The starting design is an antibody Fv whose heavy chain (HC) and light chain (LC) sit across helices and neighbouring loops of the target, a putative gamma-glutamylcyclotransferase from an unclassified Nitrospira.

Starting design: VH: QVQLQQSRAELARPGASVKMSCKASGYTSKYNIIQWVKQRPGQALEWIGYITVNDGNTKNNQKFKDKATLTADKSSSTAYMQLSSLTSDDSAVYYCARLGILSHYWGQGTTLTVSS VL: DIVLTQSPAILSVTPGDSVSLSCRASQSVQLSLHWYQQRSHESPRLLITYTSLRGSGIPSRFSGNGSGTDFTLNINSVETEDFGMYFCQQTSSDPYTFGGGTKLEIK

Target: MTPVFTYGTLEIPEVMEAVTGQVWASAEAWAKGFAKFLLKGRIYPGMTAVQGSICSGRVYYHIDRRTLEVLDAFEDEVYTRESIEVEVAEGRSLQAYAYLIPPDRRECLTSTSWQPDEFKSKHLVHYLEACKTFHRQLMHGSHPI

In silico complex, binder last:
């Protein structure tokens, strides 16, 4: 059982539910020393180390090994899964997995900040349908979403 | 760089079987959904099915249920398609593709020629 | 099986023109309609998925819209690299099916 910090499309709880097939306990969280930028040619961001920055997101609790494998299959190949320290409300810190852009792939990022409200208004409905289909494809013998 | 390498062109006689491969490389996830499609010369694509490489689960077009068998080797990240009881109608280019949410990576295709 | 009918079959344009390609489904596919490009002697390439989501690395001159049975791929200011075949695919119902294609050619 492992926390997972999200800062892009999975930060939206409906997306996380569509991908994994269930609702997870979660909280707002912050990753110090990181910033997110729009990935080149994508509608979603990548997070990379940036001294002095803070990246806001959402941490999901109690992610089991099977669900982590589902997330690994879901995420773009440009990411690397790493354990980082994140802060939640009341100044509490925890270790969580996050899908990062490592320094040697920094050229995959633009200088543009990712705008979650723009994504939600333009893309979310269609993106949710894609996420639900991804889940069904992985769960051939399981109950569908 | 994600790449799918398909096996080389095949020449086969009617009634034979062939087994094609699709090897994925250049990515860190061990889970892959590999789709297979058929394209006869000058025609549209036909969906054969897909396989989840990690667990071997498949979804198949009923049209191909007795023709195409999808398998995978998780340790080598390779998907296979075996075509059986070949006829001239099976002569086509066969493509594999790795399916992501917004990213598809396609193999170069394997040409199968069935002739007597 | 859901039949996808693409029109026109052939579209001759000069670079810089803007064009729209049509895909009509024989029954509703909701949003589960995808567009692929295939250049001569090449593998297909995903352009648009779920009606309007651009595939990764696809230029913004490509856009898609529609729902249900009527779908459109738009190419704004066609470039020389855009010539080739365009196919739609539905994944709403088994079996998944493709349209017959539209050839975009230079003229």
């Amino acid at each position: 059982m492992t926390p997972v910090f999200t800062y892009g499309t999975l930060e939206i709880p409906e997306v996380m539910e569509a991908v994994t097939g269930q609702v997870w306990a979660s909280a707002e969280a912050w990753a110090k020393g990181f910033a997110k930028f729009l990935l080149k040619g994508r509608i979603y961001p990548g997070m990379t180390a940036v001294q002095g920055s803070i990246c806001s997101g959402r941490v999901y609790y109690h992610i089991d090994r099977r669900t982590l494998e589902v997330l690994d299959a879901f995420e773009d190949e440009v990411y690397t899964r790493e354990s980082i320290e994140v802060e939640v409300a009341e100044g509490r810190s925890l270790q969580a997995y996050a899908y990062l852009i490592p320094p040697d792939r920094r050229e995959c990022l633009t200088s543009t900040s990712w705008q979650p409200d723009e994504f939600k208004s333009k893309h979310l409905v269609h993106y949710l349908e894609a996420c639900k289909t991804f889940h069904r494809q992985l769960m051939h013998g399981s109950h569908p979403i | 760089q994600v790449q799918l390498q398909q096996s080389r062109a095949e020449l086969a006689r009617p009634g034979a079987s062939v087994k094609m491969s699709c090897k994925a490389s250049g990515y860190t996830s061990k889970y892959n959904i590999i789709q297979w499609v058929k394209q006869r010369p000058g025609q549209a694509l036909e969906w054969i099915g897909y396989i989840t490489v990690n667990d071997g689960n498949t979804k198949n077009n009923q049209k191909f249920k007795d023709k195409a068998t999808l398998t995978a080797d998780k340790s080598s990240s390779t998907a296979y398609m075996q075509l059986s009881s070949l006829t001239s109608d099976d002569s086509a280019v066969y493509y594999c593709a790795r399916l992501g949410i917004l990213s598809h990576y396609w193999g170069q295709g394997t040409t199968l020629t069935v002739s007597s | 099986d859901i039949v996808l009918t693409q029109s026109p079959a052939i579209l001759s344009v000069t670079p810089g023109d803007s064009v729209s390609l049509s895909c009509r489904a024989s029954q509703s596919v909701q949003l589960s309609l995808h567009w692929y490009q295939q250049r001569s002697h090449e593998s297909p390439r995903l352009l648009i998925t779920y009606t309007s989501l651009r595939g990764s690395g696809i230029p913004s001159r490509f856009s898609g819209n529609g729902s249900g049975t009527d779908f459109t791929l738009n190419i704004n200011s066609v470039e020389t690299e855009d010539f080739g075949m365009y196919f739609c695919q539905q994944t709403s119902s088994d079996p998944y099916t493709f349209g017959g294609g539209t050839k975009l050619e230079i003229k």

Numbering is sequential along each chain, and residues without HC or LC belong to the target. All structures and binding outcomes here are computer predictions, not measurements.

From CDR-H3, HC Ile101 lies against Phe74, Tyr127, Ala130 and Phe134, and HC Leu102 against Ile43 and Tyr44. Around this hydrophobic patch, HC Lys30 and HC Arg98 form salt bridges with Glu69 and Glu77, while CDR-L2 follows the helical stretch from His123 to Thr133. Each candidate makes swaps in the template, the best design so far.

## Candidate 1

Problem: Would HC Thr58Asn + LC Leu31Asn + LC Thr51Gln bind less well than the template?

Solution: Yes, it is predicted to bind less well, so the template stays. In CDR-L1, LC Leu31 rests on His126, whereas asparagine hydrogen-bonds to His126 and Glu129. LC Gln51 also bonds to His126, which threonine only grazed, and HC position 58 remains marginal. These contacts do not explain the decline.

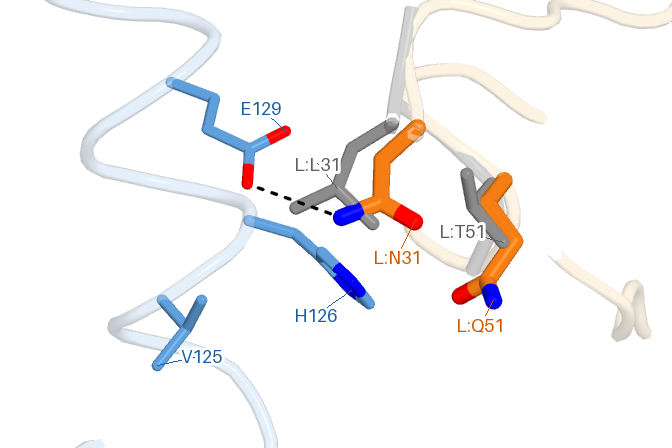
LC Leu31Asn + LC Thr51Gln, with old side chains gray, new ones orange, and target Val125, His126 and Glu129 blue. In every panel, a dashed line is a polar contact in that particular model; a bond that most other predictions lack is treated as absent in the text.

## Candidate 2

Problem: LC Gly55Arg + LC Ser56Tyr would impair recognition of the target. True?

Solution: True, predicted recognition is impaired, and both CDR-L2 swaps are dropped. LC Ser56 hydrogen-bonds to Arg42; tyrosine gives up that bond to lie along Lys40, Gly41 and Arg42. LC Arg55 merely brushes Gly41, as glycine did, and its positive charge may suit this basic loop poorly.

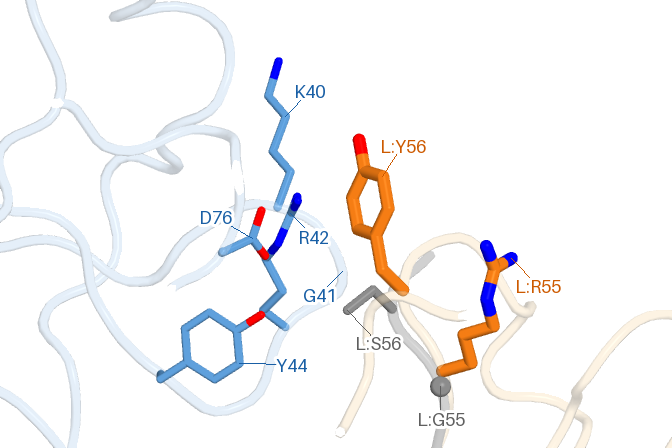
LC Gly55Arg + LC Ser56Tyr with target Lys40, Gly41 and Arg42.

## Candidate 3

Problem: Is HC Tyr31Leu + HC Asn54Gly a better binder than the template?

Solution: Yes, it is the better predicted binder and becomes the template. In CDR-H1, HC Tyr31 lies against Glu69 and Ala73; leucine keeps Glu69 and reaches Val70 and Leu138, natural partners for an aliphatic side chain. HC position 54 makes no lasting contact either way, but neighbouring HC Asp55 gains a salt bridge with Arg66, perhaps because glycine lets the loop adjust. Either swap could be responsible.

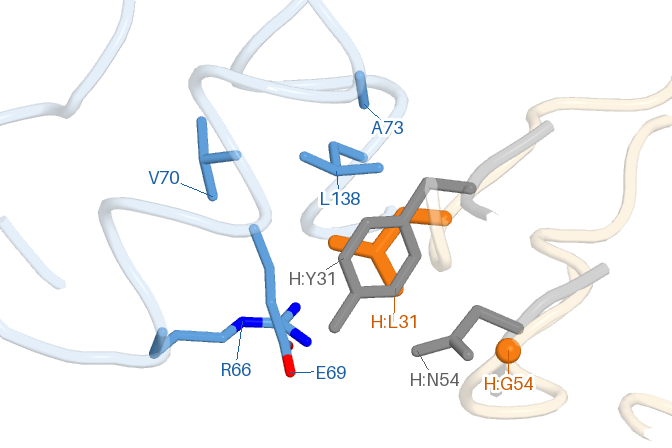
HC Tyr31Leu + HC Asn54Gly with target Arg66, Glu69, Val70, Ala73 and Leu138.

## Candidate 4

Problem: What is the predicted binding consequence of HC Thr52Ser + HC Arg98Tyr?

Solution: Decline. HC Ser52 meets Leu138 more closely than threonine and hydrogen-bonds to its backbone. However, HC Tyr98 only skims Ala73 where arginine paired with Glu77, and HC Ser29 leaves Asp72. Removing a positive charge beside this acidic stretch may outweigh a new bond from HC Tyr105 to Glu77. The template stands.

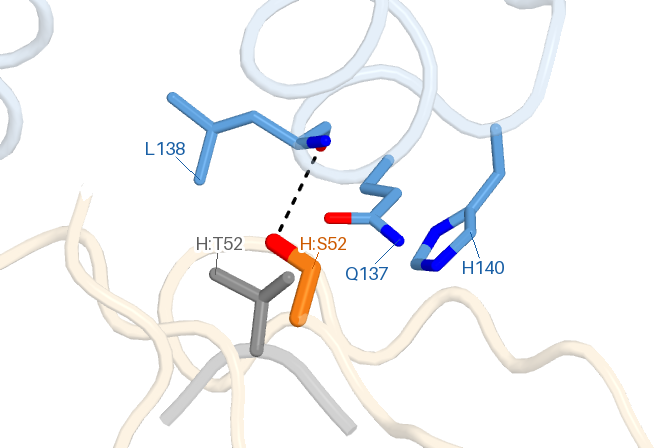
HC Thr52Ser with target Gln137, Leu138 and His140.

## Candidate 5

Problem: Is the interaction likely to be reinforced by HC Asn32Tyr + LC Leu31His?

Solution: No, it is predicted to stay much as it is, and the template is kept. LC His31 rests on His126 as leucine did. HC Tyr32 just reaches Leu138, where asparagine had no stable partner. Small gains nearby, including a bond from HC Thr52 to the Gln137 backbone, bring no clear benefit.

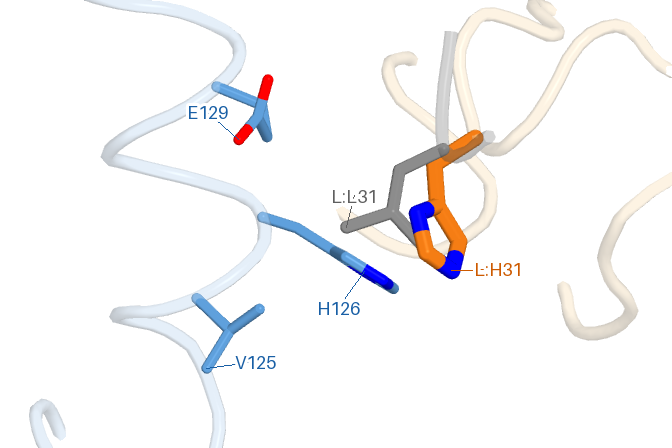
LC Leu31His with target Val125, His126 and Glu129.

## Candidate 6

Problem: Would HC Asn57Asp + LC Tyr50Arg + LC Ser56Phe bind less well than the template?

Solution: Yes, far less well in the prediction, and it is discarded. In the template, LC Tyr50 covers Glu129, Ala130 and Thr133, LC Ser56 bonds to Arg42, and HC Asn57 has no regular partner. The candidate cannot be placed reliably, so its contacts are unknown. Losing the tyrosine's flat ring against the helix is one plausible cause.

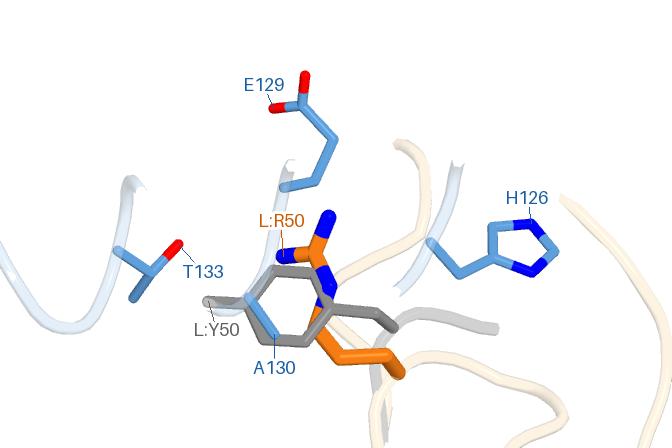
LC Tyr50Arg with target Glu129, Ala130 and Thr133.

## Candidate 7

Problem: HC Tyr50Met + LC Leu53Tyr + LC Tyr96Val would impair recognition. True?

Solution: True, predicted recognition is severely impaired, so the template remains. HC Met50 retains contact with Gln137. LC Tyr53 trades Tyr127 for Ile43 and hydrogen-bonds to His123, while LC Val96, in CDR-L3, loses tyrosine's light touch on Gln137. Elsewhere, LC Tyr50 releases Thr133 and HC Ile33 releases Phe134. A poorer fit along this helix may explain the fall despite new hydrogen bonds.

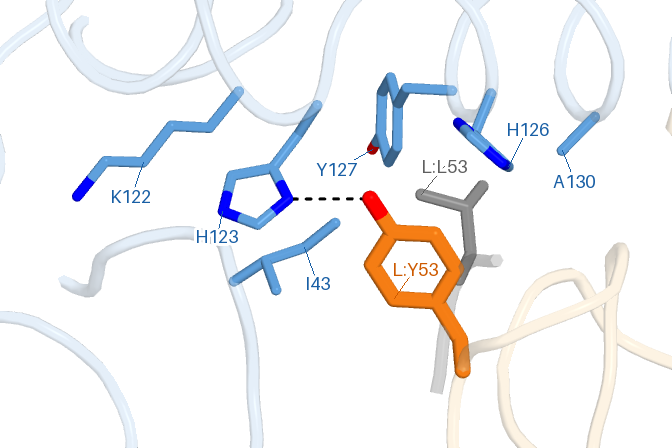
LC Leu53Tyr with target Ile43, His123, His126 and Tyr127.

## Candidate 8

Problem: Does HC Asp55Ser + HC Ile101Ala make a better binder than the template?

Solution: No, they are predicted to be on par, and the template stays. HC Ser55 loses the Arg66 salt bridge. HC Ala101 keeps Phe74 and Phe134 but no longer reaches Tyr127 or Ala130. Neighbours may compensate, since HC Leu102 takes up Tyr127 and HC Asn57 bonds to the His140 backbone.

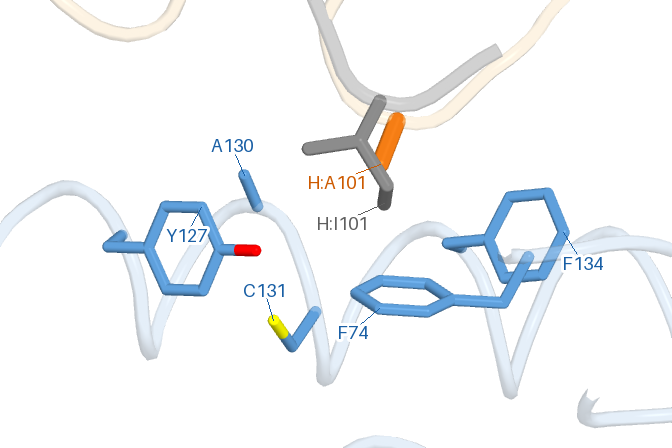
HC Ile101Ala with target Phe74, Tyr127, Ala130 and Phe134.

## Candidate 9

Problem: Is HC Tyr50Ile + HC Tyr105Lys likely to reinforce the interaction?

Solution: No, predicted binding is left about as it is, and neither swap is kept. HC Ile50 leans on Gln137 as tyrosine did, and HC Lys105 loses a faint contact with Glu77. HC Arg98 exchanges its Glu77 salt bridge for a bond to the Ala73 backbone, suggesting that this particular bridge is replaceable.

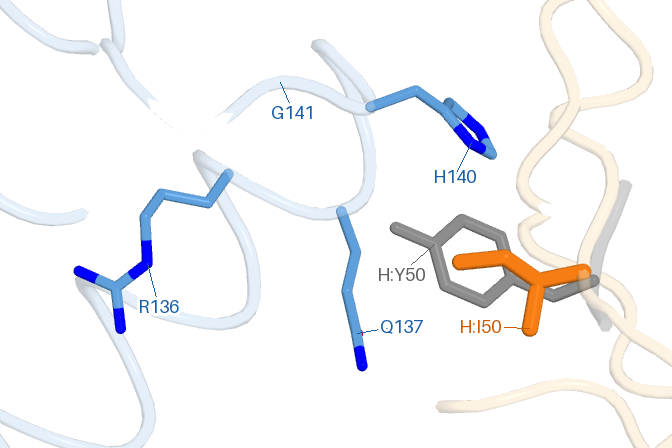
HC Tyr50Ile with target Arg136, Gln137 and His140.

## Candidate 10

Problem: Is the interaction likely to be reinforced by HC Ser29Lys + HC Thr52Val + LC Leu53Phe?

Solution: Yes, reinforcement is predicted, and this becomes the template. HC Ser29 rests on Asp72 and Ala73; the longer lysine hydrogen-bonds to the backbones of Asp72 and Glu75, in an acidic region suited to its charge. HC Val52 replaces threonine's hydroxyl with a methyl and settles onto Leu138. LC Phe53 keeps leucine's contacts with His123, His126 and Tyr127 and adds Ile43. Meanwhile HC Ile101 leaves Tyr127 and Phe134 for Cys131, and HC Leu102 picks up Tyr127. Each swap looks chemically sensible, but none is isolated.

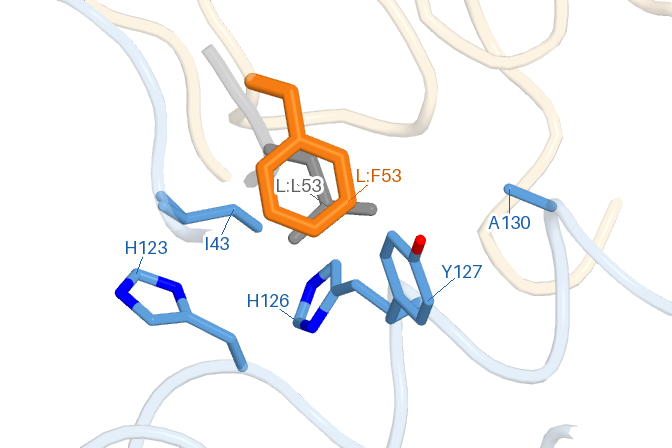
LC Leu53Phe with target Ile43, His123, His126 and Tyr127.

## Candidate 11

Problem: Would LC Leu31Lys + LC Phe53Tyr bind less well than the template?

Solution: No, it is predicted to bind about as well, and the template is unchanged. LC Lys31 loses Val125, keeps His126 and forms a backbone hydrogen bond with Glu129. LC Tyr53 keeps Ile43 and bonds to His126, but leaves His123 and Tyr127. The polar gains may balance the lost packing.

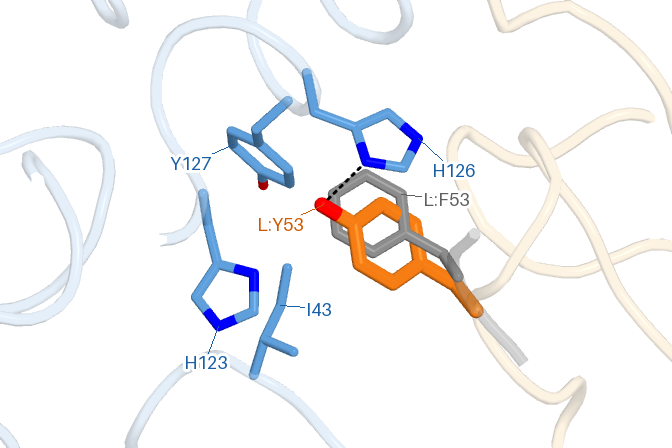
LC Phe53Tyr with target Ile43, His123, His126 and Tyr127.

## Candidate 12

Problem: HC Tyr27Ile + HC Asn57Tyr + HC Ile101Tyr would impair recognition. True?

Solution: True, the predicted impairment is large, and the swaps are rejected. HC Ile101 fits against Phe74, Ala130 and Cys131; tyrosine meets only Tyr127 and Ala130, and HC Leu102 shifts from Tyr127 to Tyr44. Since alanine is tolerated in candidate 8, excess bulk is a plausible cause. The other swaps may also matter: HC Ile27 loses faint contacts with Ala73 and Glu77, and HC Tyr57 settles against His140.

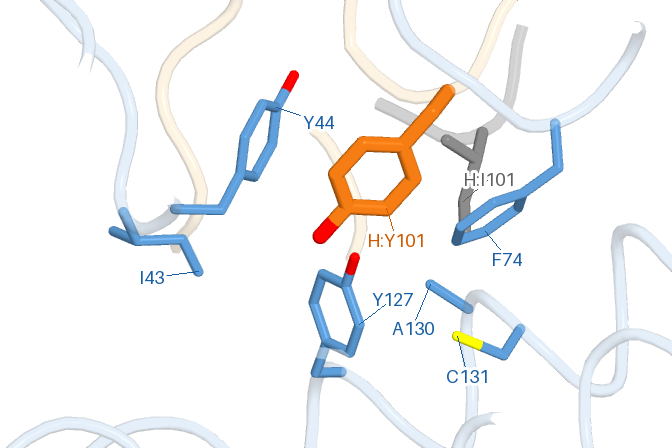
HC Ile101Tyr with target Phe74, Tyr127, Ala130 and Cys131.

## Candidate 13

Problem: Is the HC Tyr105Val + LC Tyr96Arg version a better binder than the template?

Solution: No, the predictions put them on par, so the template holds. HC Val105 loses tyrosine's hydrogen bond to Glu77, though HC Tyr27 regains contact there. LC Arg96 preserves the bond to Gln137, suggesting that another long hydrogen-bond donor can stand in for tyrosine.

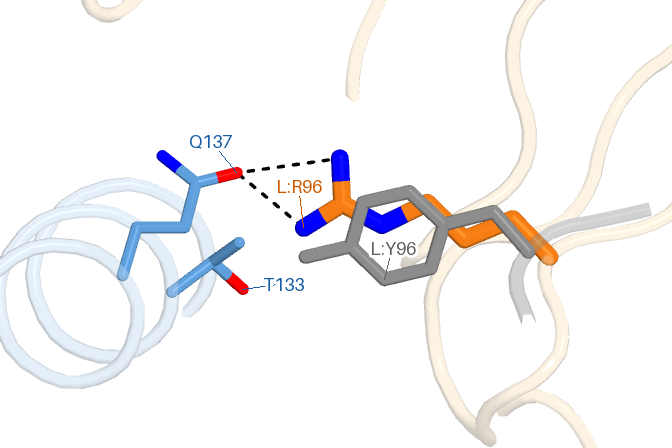
LC Tyr96Arg with target Thr133 and Gln137.

## Candidate 14

Problem: What verdict describes the predicted effect on binding of HC Leu31Ile + LC Thr91Asp + LC Tyr96Ile?

Solution: Decline, and a steep one. HC Ile31 keeps most of leucine's partners, exchanging Arg66 for Ala73. LC Asp91 makes a backbone hydrogen bond with Arg136, which threonine hardly reached. LC Ile96 loses the bond to Gln137. Candidate 7 also puts a branched aliphatic residue there and fares badly, making that position a suspect, though an unproven one. The template is retained.

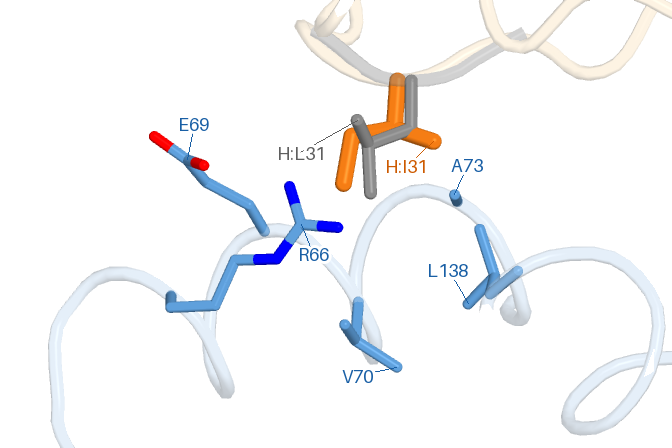
HC Leu31Ile with target Arg66, Glu69, Val70, Ala73 and Leu138.

## Candidate 15

Problem: Is HC Tyr27Asn + HC Leu31Trp + LC Tyr50Gln likely to reinforce the interaction?

Solution: No, it is predicted to undermine it greatly, and the template stays. HC Trp31 holds none of leucine's contacts, perhaps being too large for the site. LC Gln50 keeps Ala130 but loses Glu129 and Thr133, while HC position 27 remains peripheral. HC Lys29 also loses its backbone bonds and ends up near the like-charged Arg81. The damage may come from both chains.

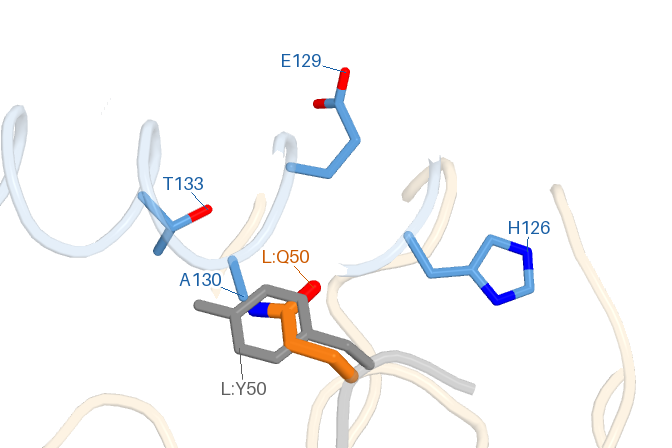
LC Tyr50Gln with target Glu129, Ala130 and Thr133.

## The resulting design

Candidate 10 is the best overall, with far better predicted binding than the start. It carries HC Ser29Lys + HC Tyr31Leu + HC Thr52Val + HC Asn54Gly + LC Leu53Phe.

Final design: VH: QVQLQQSRAELARPGASVKMSCKASGYTKKLNIIQWVKQRPGQALEWIGYIVVGDGNTKNNQKFKDKATLTADKSSSTAYMQLSSLTSDDSAVYYCARLGILSHYWGQGTTLTVSS VL: DIVLTQSPAILSVTPGDSVSLSCRASQSVQLSLHWYQQRSHESPRLLITYTSFRGSGIPSRFSGNGSGTDFTLNINSVETEDFGMYFCQQTSSDPYTFGGGTKLEIK

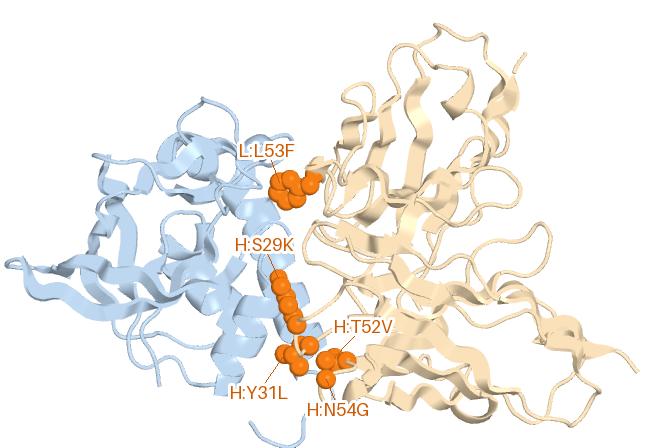
The whole final complex, with the target pale blue, the binder pale orange and side chains that differ from the start as orange spheres.

The predictions favor modestly sized aliphatic side chains on this target's hydrophobic surface: HC Leu31 on Val70 and Leu138, HC Val52 on Leu138, HC Ile101 by Phe74, and HC Leu102 by Ile43 and Tyr127. They favor aromatic rings along the helix, with LC Tyr50 across Glu129, Ala130 and Thr133, and LC Phe53 spanning Ile43, His123, His126 and Tyr127. Positive side chains at HC positions 29, 30 and 98 suit the acidic stretch from Glu69 to Glu77, and a long hydrogen-bond donor at LC position 96 suits Gln137.

They disfavor designs with a bulky ring at HC position 101, tryptophan at HC position 31, an aromatic residue at LC position 56, valine or isoleucine at LC position 96, or replacements for LC Tyr50 or HC Arg98. Because the swaps come in groups, these preferences are inferences. Extra hydrogen bonds alone are a poor guide: the predicted gains come where new polar contacts accompany new hydrophobic packing.